# Mutating a nanobody against a Chryseobacterium DUF4258 protein

The target was a DUF4258 domain-containing protein from Chryseobacterium, possibly a single domain of it.

Target sequence: MFYLIFAKRFNSYEWKKYPQKRKYYLRSILKGGLIIGKQAEEVEQMLGRNESCSQMKNRWTYALNTDIKTHKKYFLAVYFENDTVIMVRKEFKTIL

Starting nanobody: EVQLVESGGGLVQPGGSLTLSCAASGFTVSSHQMAWYRQAPGKKRELVAGINIDGSTYYMDSVKGRFTISRDNAKNSVYLQMNSLRAEDTAVYYCATLEVTLLGPDTVSLQPGLWGQGTLVTVSS

A model of the two together, with the target as the first chain:
Amino acid sequence: MFYLIFAKRFNSYEWKKYPQKRKYYLRSILKGGLIIGKQAEEVEQMLGRNESCSQMKNRWTYALNTDIKTHKKYFLAVYFENDTVIMVRKEFKTIL
Amino acid sequence: EVQLVESGGGLVQPGGSLTLSCAASGFTVSSHQMAWYRQAPGKKRELVAGINIDGSTYYMDSVKGRFTISRDNAKNSVYLQMNSLRAEDTAVYYCATLEVTLLGPDTVSLQPGLWGQGTLVTVSS
Repeated sequence: MFYLIFAKRFNSYEWKKYPQKRKYYLRSILKGGLIIGKQAEEVEQMLGRNESCSQMKNRWTYALNTDIKTHKKYFLAVYFENDTVIMVRKEFKTIL
Repeated sequence: EVQLVESGGGLVQPGGSLTLSCAASGFTVSSHQMAWYRQAPGKKRELVAGINIDGSTYYMDSVKGRFTISRDNAKNSVYLQMNSLRAEDTAVYYCATLEVTLLGPDTVSLQPGLWGQGTLVTVSS
């Protein structure tokens, strides 16, 4: 209850259209469990297609923000087992 | 007291069928994600099938089309219908709750919480 009241309601159109706004959904996705336990088809409908350039099985990524001060490019990583989301993690890569 | 109790295991010939049952007490199965796991001798416990709170289901690839997970909310129970059984299906089968677990500020995971005692399924000619 309390958790749902303070979380920004997920909007699939906004997520897909405006990557710069994705960070505002991280509380819902991580602490709110928005996609954990869901099937890959539903995740694709909600978040869009996997944005990773590689053919990593069972791992989808979605761009978040870049922190210029720390040289980190942030991503949301979604991990699957049997087409089911078993882990979601905010990750980063260091850029030069 | 919160517990899960599996039943319905036994010896069956290849190609045969079994129905496993998982009776829950102390909580309502419809308010949790529920799953069946199995553990063959010398192997790690692996996810076989799951059922989400909304009733949608999912399966490991090797059992798709042969196994069906279902839930009966009136009996507070979860079932695994196993058809076309094979020798490699031999294992102890466990019913479990799946819990959303925060592993840190940036990580959430789906992990087993409560386990049953298990029921043995042996597929042998």

Numbering is sequential along each chain rather than by an antibody scheme. The target's site comprised a strand from T84 to K90, helical residues L30 and K31, and nearby loops, one carrying I36 to Q39. The binder's CDR3 paired with the strand through the backbones of D106, V108 and L110, while CDR2 met target G37, Q39 and T84. All structures and binding effects here were computed, and none was tested by experiment.

## S109R

The mutation S109R tightened the binder's predicted hold on the target. In CDR3, serine had hydrogen-bonded to the backbone of target I86, whereas arginine lay against target M87. Its long aliphatic stem probably suited the methionine. The mutation was kept.

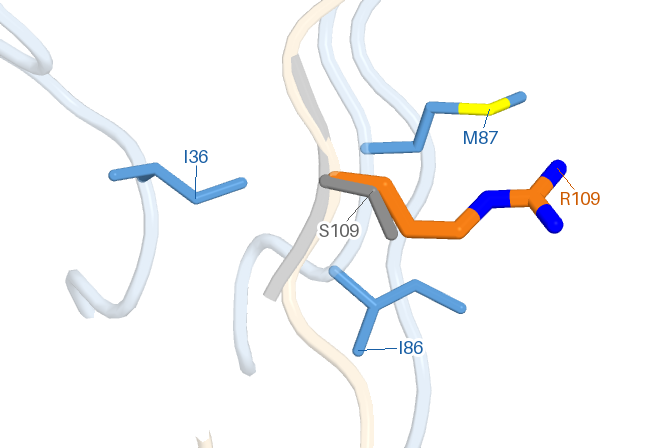
S109R is shown with the old side chain in gray, the new one in orange, and target I36, I86 and M87 in blue. The close-ups each come from a single predicted structure, whose polar contacts are dashed; the text follows the consensus of the predictions, so the two can differ.

## L102R/T107E

L102R/T107E appeared to leave predicted affinity lower than in the best design so far. In CDR3, R102 retained leucine's contact with target K31 and added a hydrogen bond to the backbone of L30. E107 kept threonine's packing against target M87 and R89 and formed a salt bridge with R89. These gains did not explain the decline, although positive charge beside K31 may have been costly. The mutant was discarded.

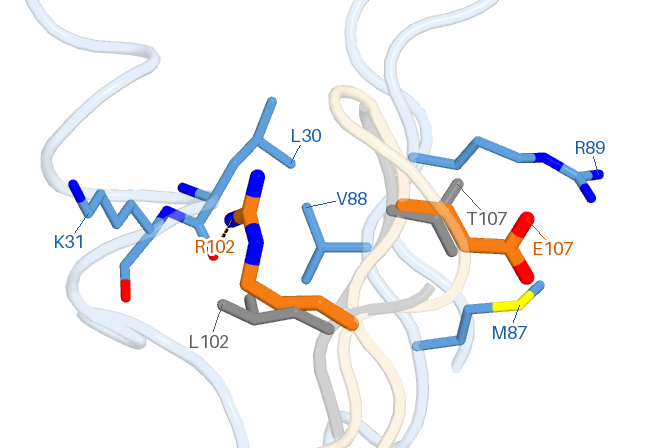
L102R/T107E is shown with target L30, K31, M87 and R89.

## T107K/L110N

Once T107K/L110N was made, the modelled interaction was severely undermined, and the binder could not be placed reliably. Binder L110 had rested against target I36 and I86, a hydrophobic patch ill suited to asparagine, and K107 would have faced the positive target R89. Either mutation could have been responsible, and neither was kept.

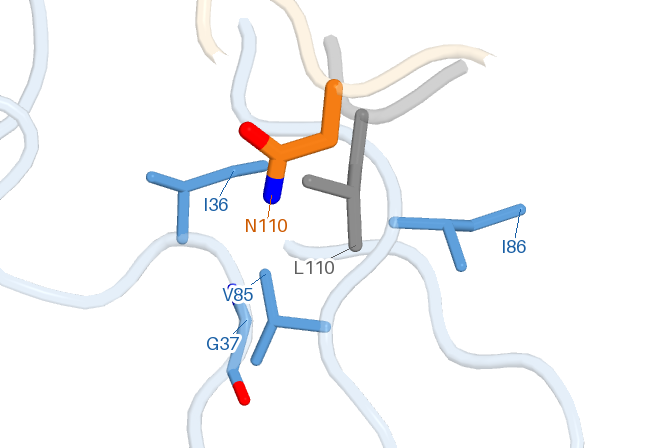
L110N is superimposed on the earlier design's pose, beside target I36 and I86.

## Q33R/T107E

On evaluation, Q33R/T107E was predicted to bind more strongly than the best design so far. Binder E107 again added a salt bridge to target R89, perhaps offsetting the like charge of binder R109, now close by. In CDR1, Q33 had grazed target G37 and T84, and R33 only brushed I36 and G37. The salt bridge was a plausible contributor, but neither mutation was tested alone. Both were carried forward.

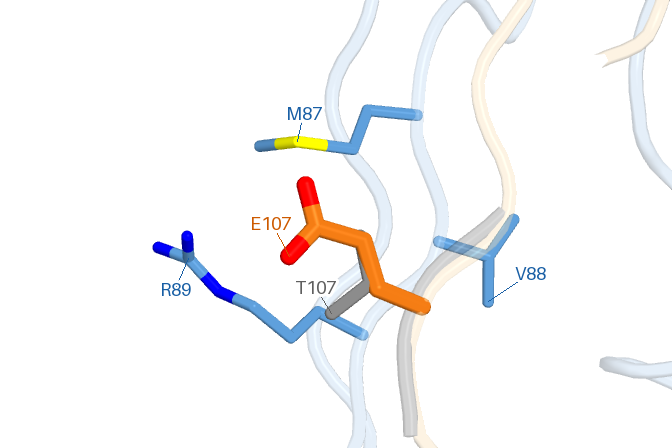
T107E is shown with target M87, V88 and R89.

## Y58K/R109K

With Y58K/R109K in place, the binder fell far short of the best design so far in predicted binding. K58 in CDR2 still touched target Q39 and T84, and K109 still touched target M87, but binder framework residue K64 lost its salt bridge to target D83. That loss, or poorer packing by the lysines, may have mattered. The pair was dropped.

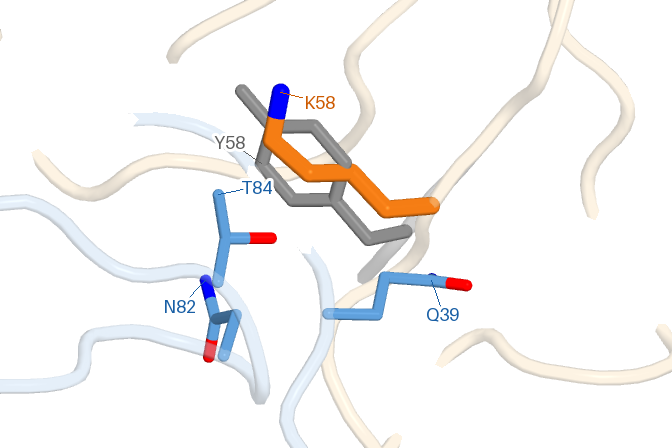
Y58K is shown with target Q39, N82 and T84.

## Y58F/Y59S

The change Y58F/Y59S made the computed hold neither appreciably tighter nor looser. Phenylalanine covered target Q39 and T84 as tyrosine had, suggesting that the hydroxyl contributed little. Binder position 59 scarcely reached target N82 with either side chain. The mutant was not adopted.

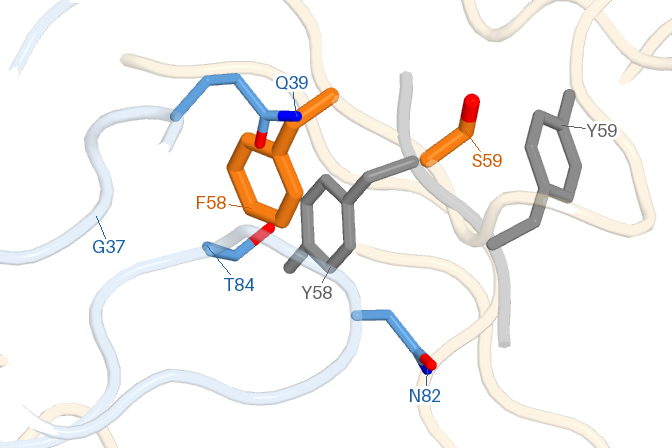
Y58F/Y59S is shown with target G37, Q39, N82 and T84.

## V108W

V108W seemed to leave predicted affinity far lower, and no dependable complex emerged. The binder's valine had nestled against target L30 and V88 while its backbone paired with V88. Tryptophan was probably too bulky to fit without disrupting that pairing, and valine stayed.

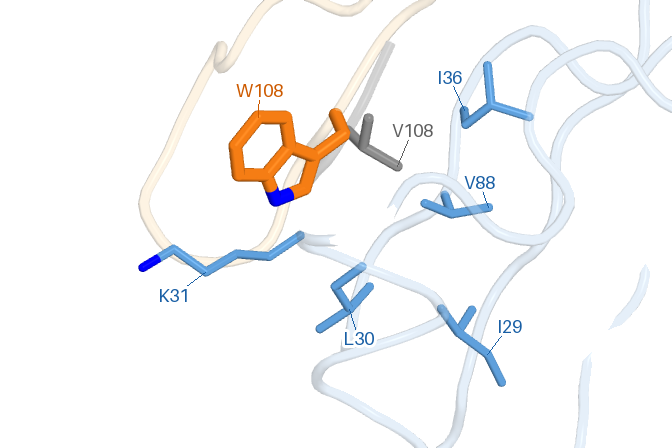
V108W is shown with target L30, I36 and V88.

## Y58H/L110F

After Y58H/L110F was introduced, the predicted interaction was greatly weakened, and the binding geometry became uncertain. An aromatic ring may have fitted poorly where binder L110 had met target I36 and I86, although histidine beside target Q39 and T84 could also have contributed. Both mutations were rejected.

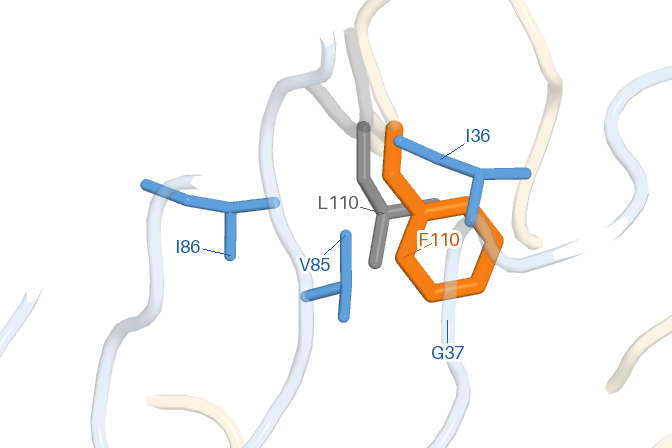
L110F is shown with target I36, G37, V85 and I86.

## R109L

The R109L mutant was computed to bind more weakly than the best design so far. Leucine preserved the contact with target M87 and removed a positive charge near target R89, so the contacts offered no clear explanation. Arginine was retained.

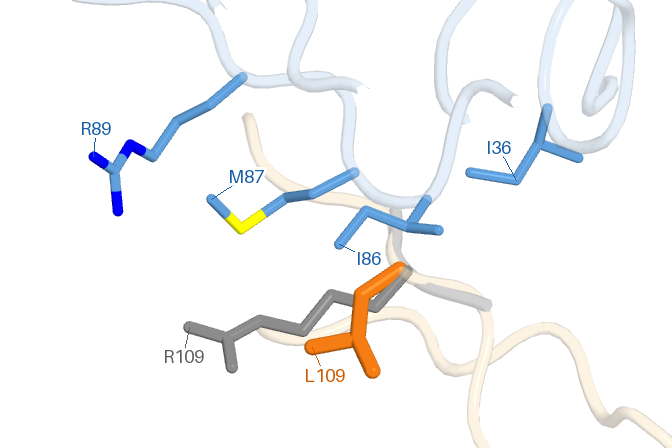
R109L is shown with target M87 and R89.

## R109T

Carrying R109T, the binder underperformed the best design so far in predicted binding. Threonine also touched target M87, but was not kept. Since arginine had fared better than serine, leucine and threonine, its length or charge may have mattered beyond simple contact with M87.

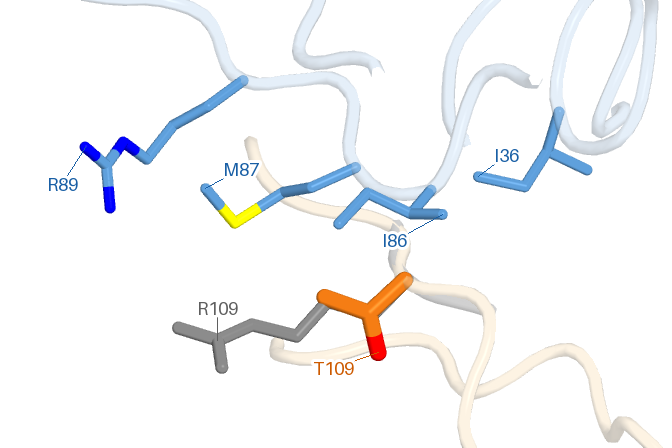
R109T is shown with target I86, M87 and R89.

## Y58D/V108M

Y58D/V108M loosened the predicted hold greatly, leaving no trustworthy arrangement of the complex. Methionine may have crowded the space that binder V108 had occupied against target L30 and V88, while aspartate replaced a ring with a charge beside target Q39 and T84. The effects could not be separated, and the mutant was set aside.

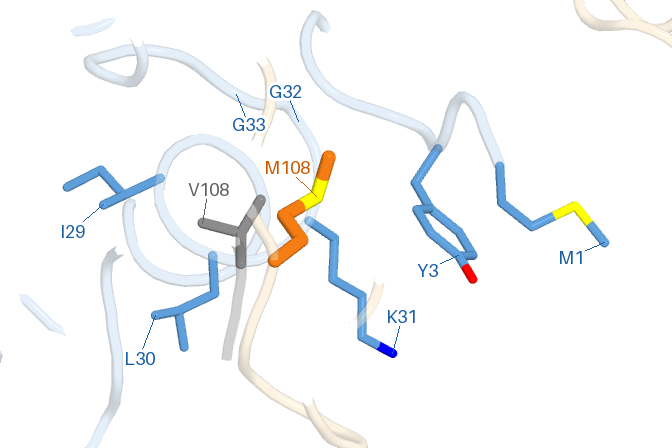
V108M is shown with target residues including I29, L30 and K31.

## L110I

Modelled affinity appeared lower with L110I. Isoleucine kept the backbone hydrogen bond to target I86 and the contact with I36, but no longer packed against I86. Binder L47 also lost a backbone hydrogen bond to target N82. Because leucine and isoleucine are isomers, the position of the branch probably mattered. Leucine remained.

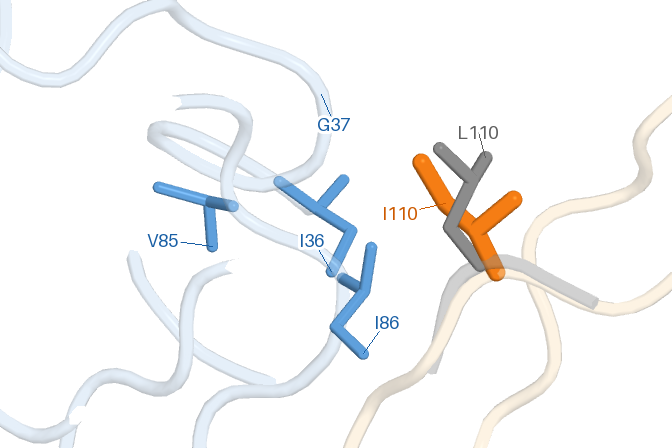
L110I is shown with target I36, V85 and I86.

## D106Q

Once D106Q was made, the computed interaction was weakened. Both binder residues lay against target K90 and paired with its backbone. Aspartate's negative charge may have attracted the lysine even without a salt bridge, and D106 was retained.

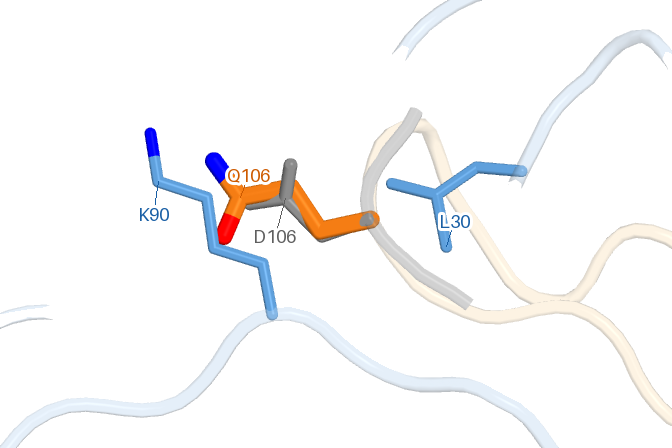
D106Q is shown with target L30 and K90.

## Y58N/P105D

When evaluated, Y58N/P105D was predicted to bind far more strongly than the best design so far. Binder N58 kept tyrosine's contacts with target Q39 and T84, and its compact amide added hydrogen bonds to T84 and the backbone of G37. In CDR3, P105 had hardly reached target L30, whereas D105 formed a salt bridge with K31.

Elsewhere, binder D54 gained a salt bridge to target K38, and binder L47 engaged target E81 and T84, although binder V100 lost its packing against target I36. Better polar complementarity probably underlay the gain, but neither mutation could be credited alone. Both were kept.

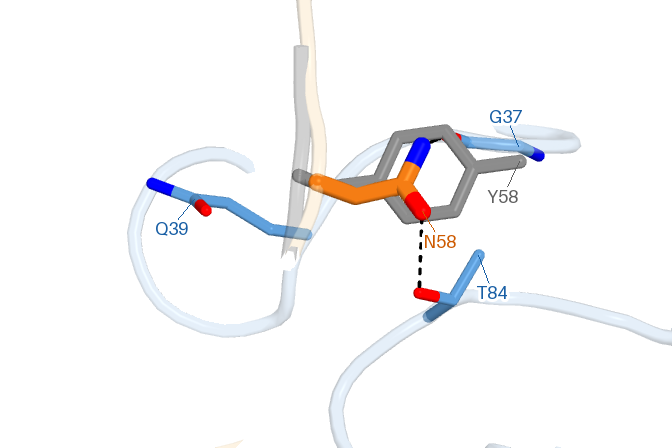
Y58N is shown with target G37, Q39 and T84, with the old binder superimposed on the new pose.

## N52F/D106N

With N52F/D106N in place, the binder trailed the best design so far in predicted affinity. In CDR2, F52 exchanged asparagine's hydrogen bond to the target G37 backbone for simple packing. N106 kept the contacts with target K90 but lacked aspartate's charge. Binder V100 regained target I36, yet polar links from binder R33 to I36, and from binder D54 and S56 to target K38, disappeared. Either mutation might have been costly, and both were discarded.

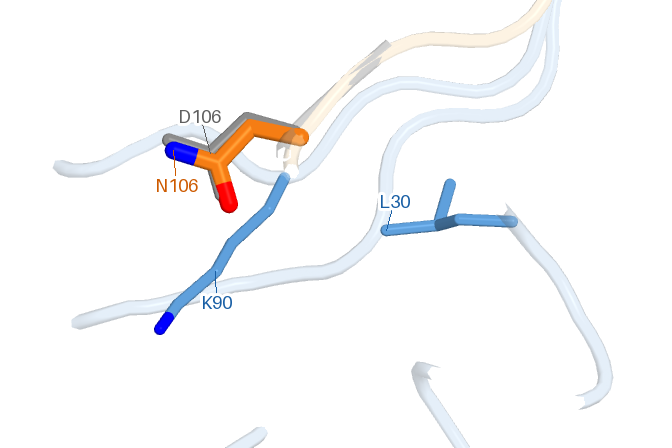
D106N is shown with target L30 and K90.

## D106K

The mutation D106K made the expected hold much looser. Backbone pairing with target K90 survived, but packing against it was lost, as were the links from binder D54 and S56 to target K38. Repulsion between the lysines was a likely cause, consistent with the milder penalty for neutral glutamine. Aspartate stayed.

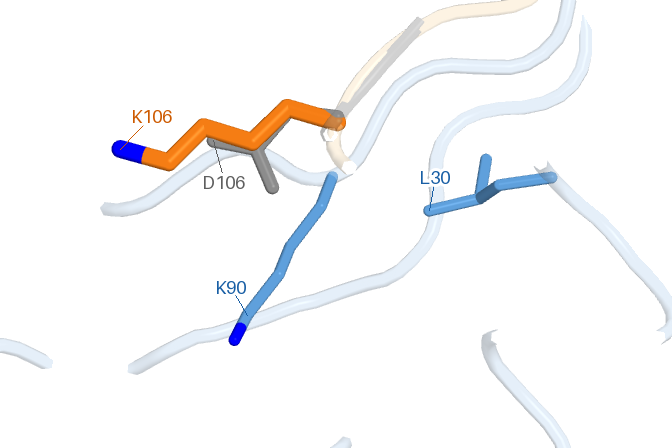
D106K is shown with target L30 and K90.

## Q33R/Y58N/P105D/T107E/S109R

The best design overall combined these mutations and was predicted to bind far better than the starting nanobody, with a confidently modelled interface.

Final sequence: EVQLVESGGGLVQPGGSLTLSCAASGFTVSSHRMAWYRQAPGKKRELVAGINIDGSTNYMDSVKGRFTISRDNAKNSVYLQMNSLRAEDTAVYYCATLEVTLLGDDEVRLQPGLWGQGTLVTVSS

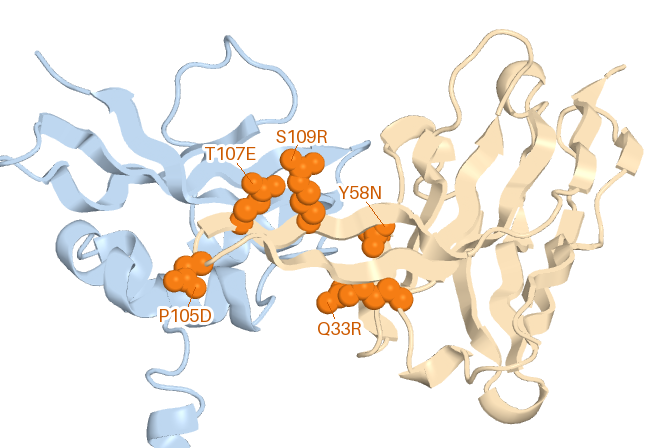
The final complex is shown with the target in pale blue, the binder in pale orange and the mutated side chains as orange spheres.

The predictions favored a CDR3 that paired with the target strand through binder positions 106, 108 and 110, with compact valine at 108 and leucine at 110 against the target's hydrophobic L30, I36, I86 and V88. Arginine was preferred at 109, beside target M87. Acidic binder residues D105, D106 and E107 complemented target K31, K90 and R89 respectively, although only position 106 was tested alone. In CDR2, the favored design used the small polar residues N52, D54, S56 and N58 to engage target G37, K38 and T84.

The predictions argued against great bulk at binder position 108, altered branching at 110, shorter uncharged residues at 109, and removal or, especially, reversal of the negative charge at 106.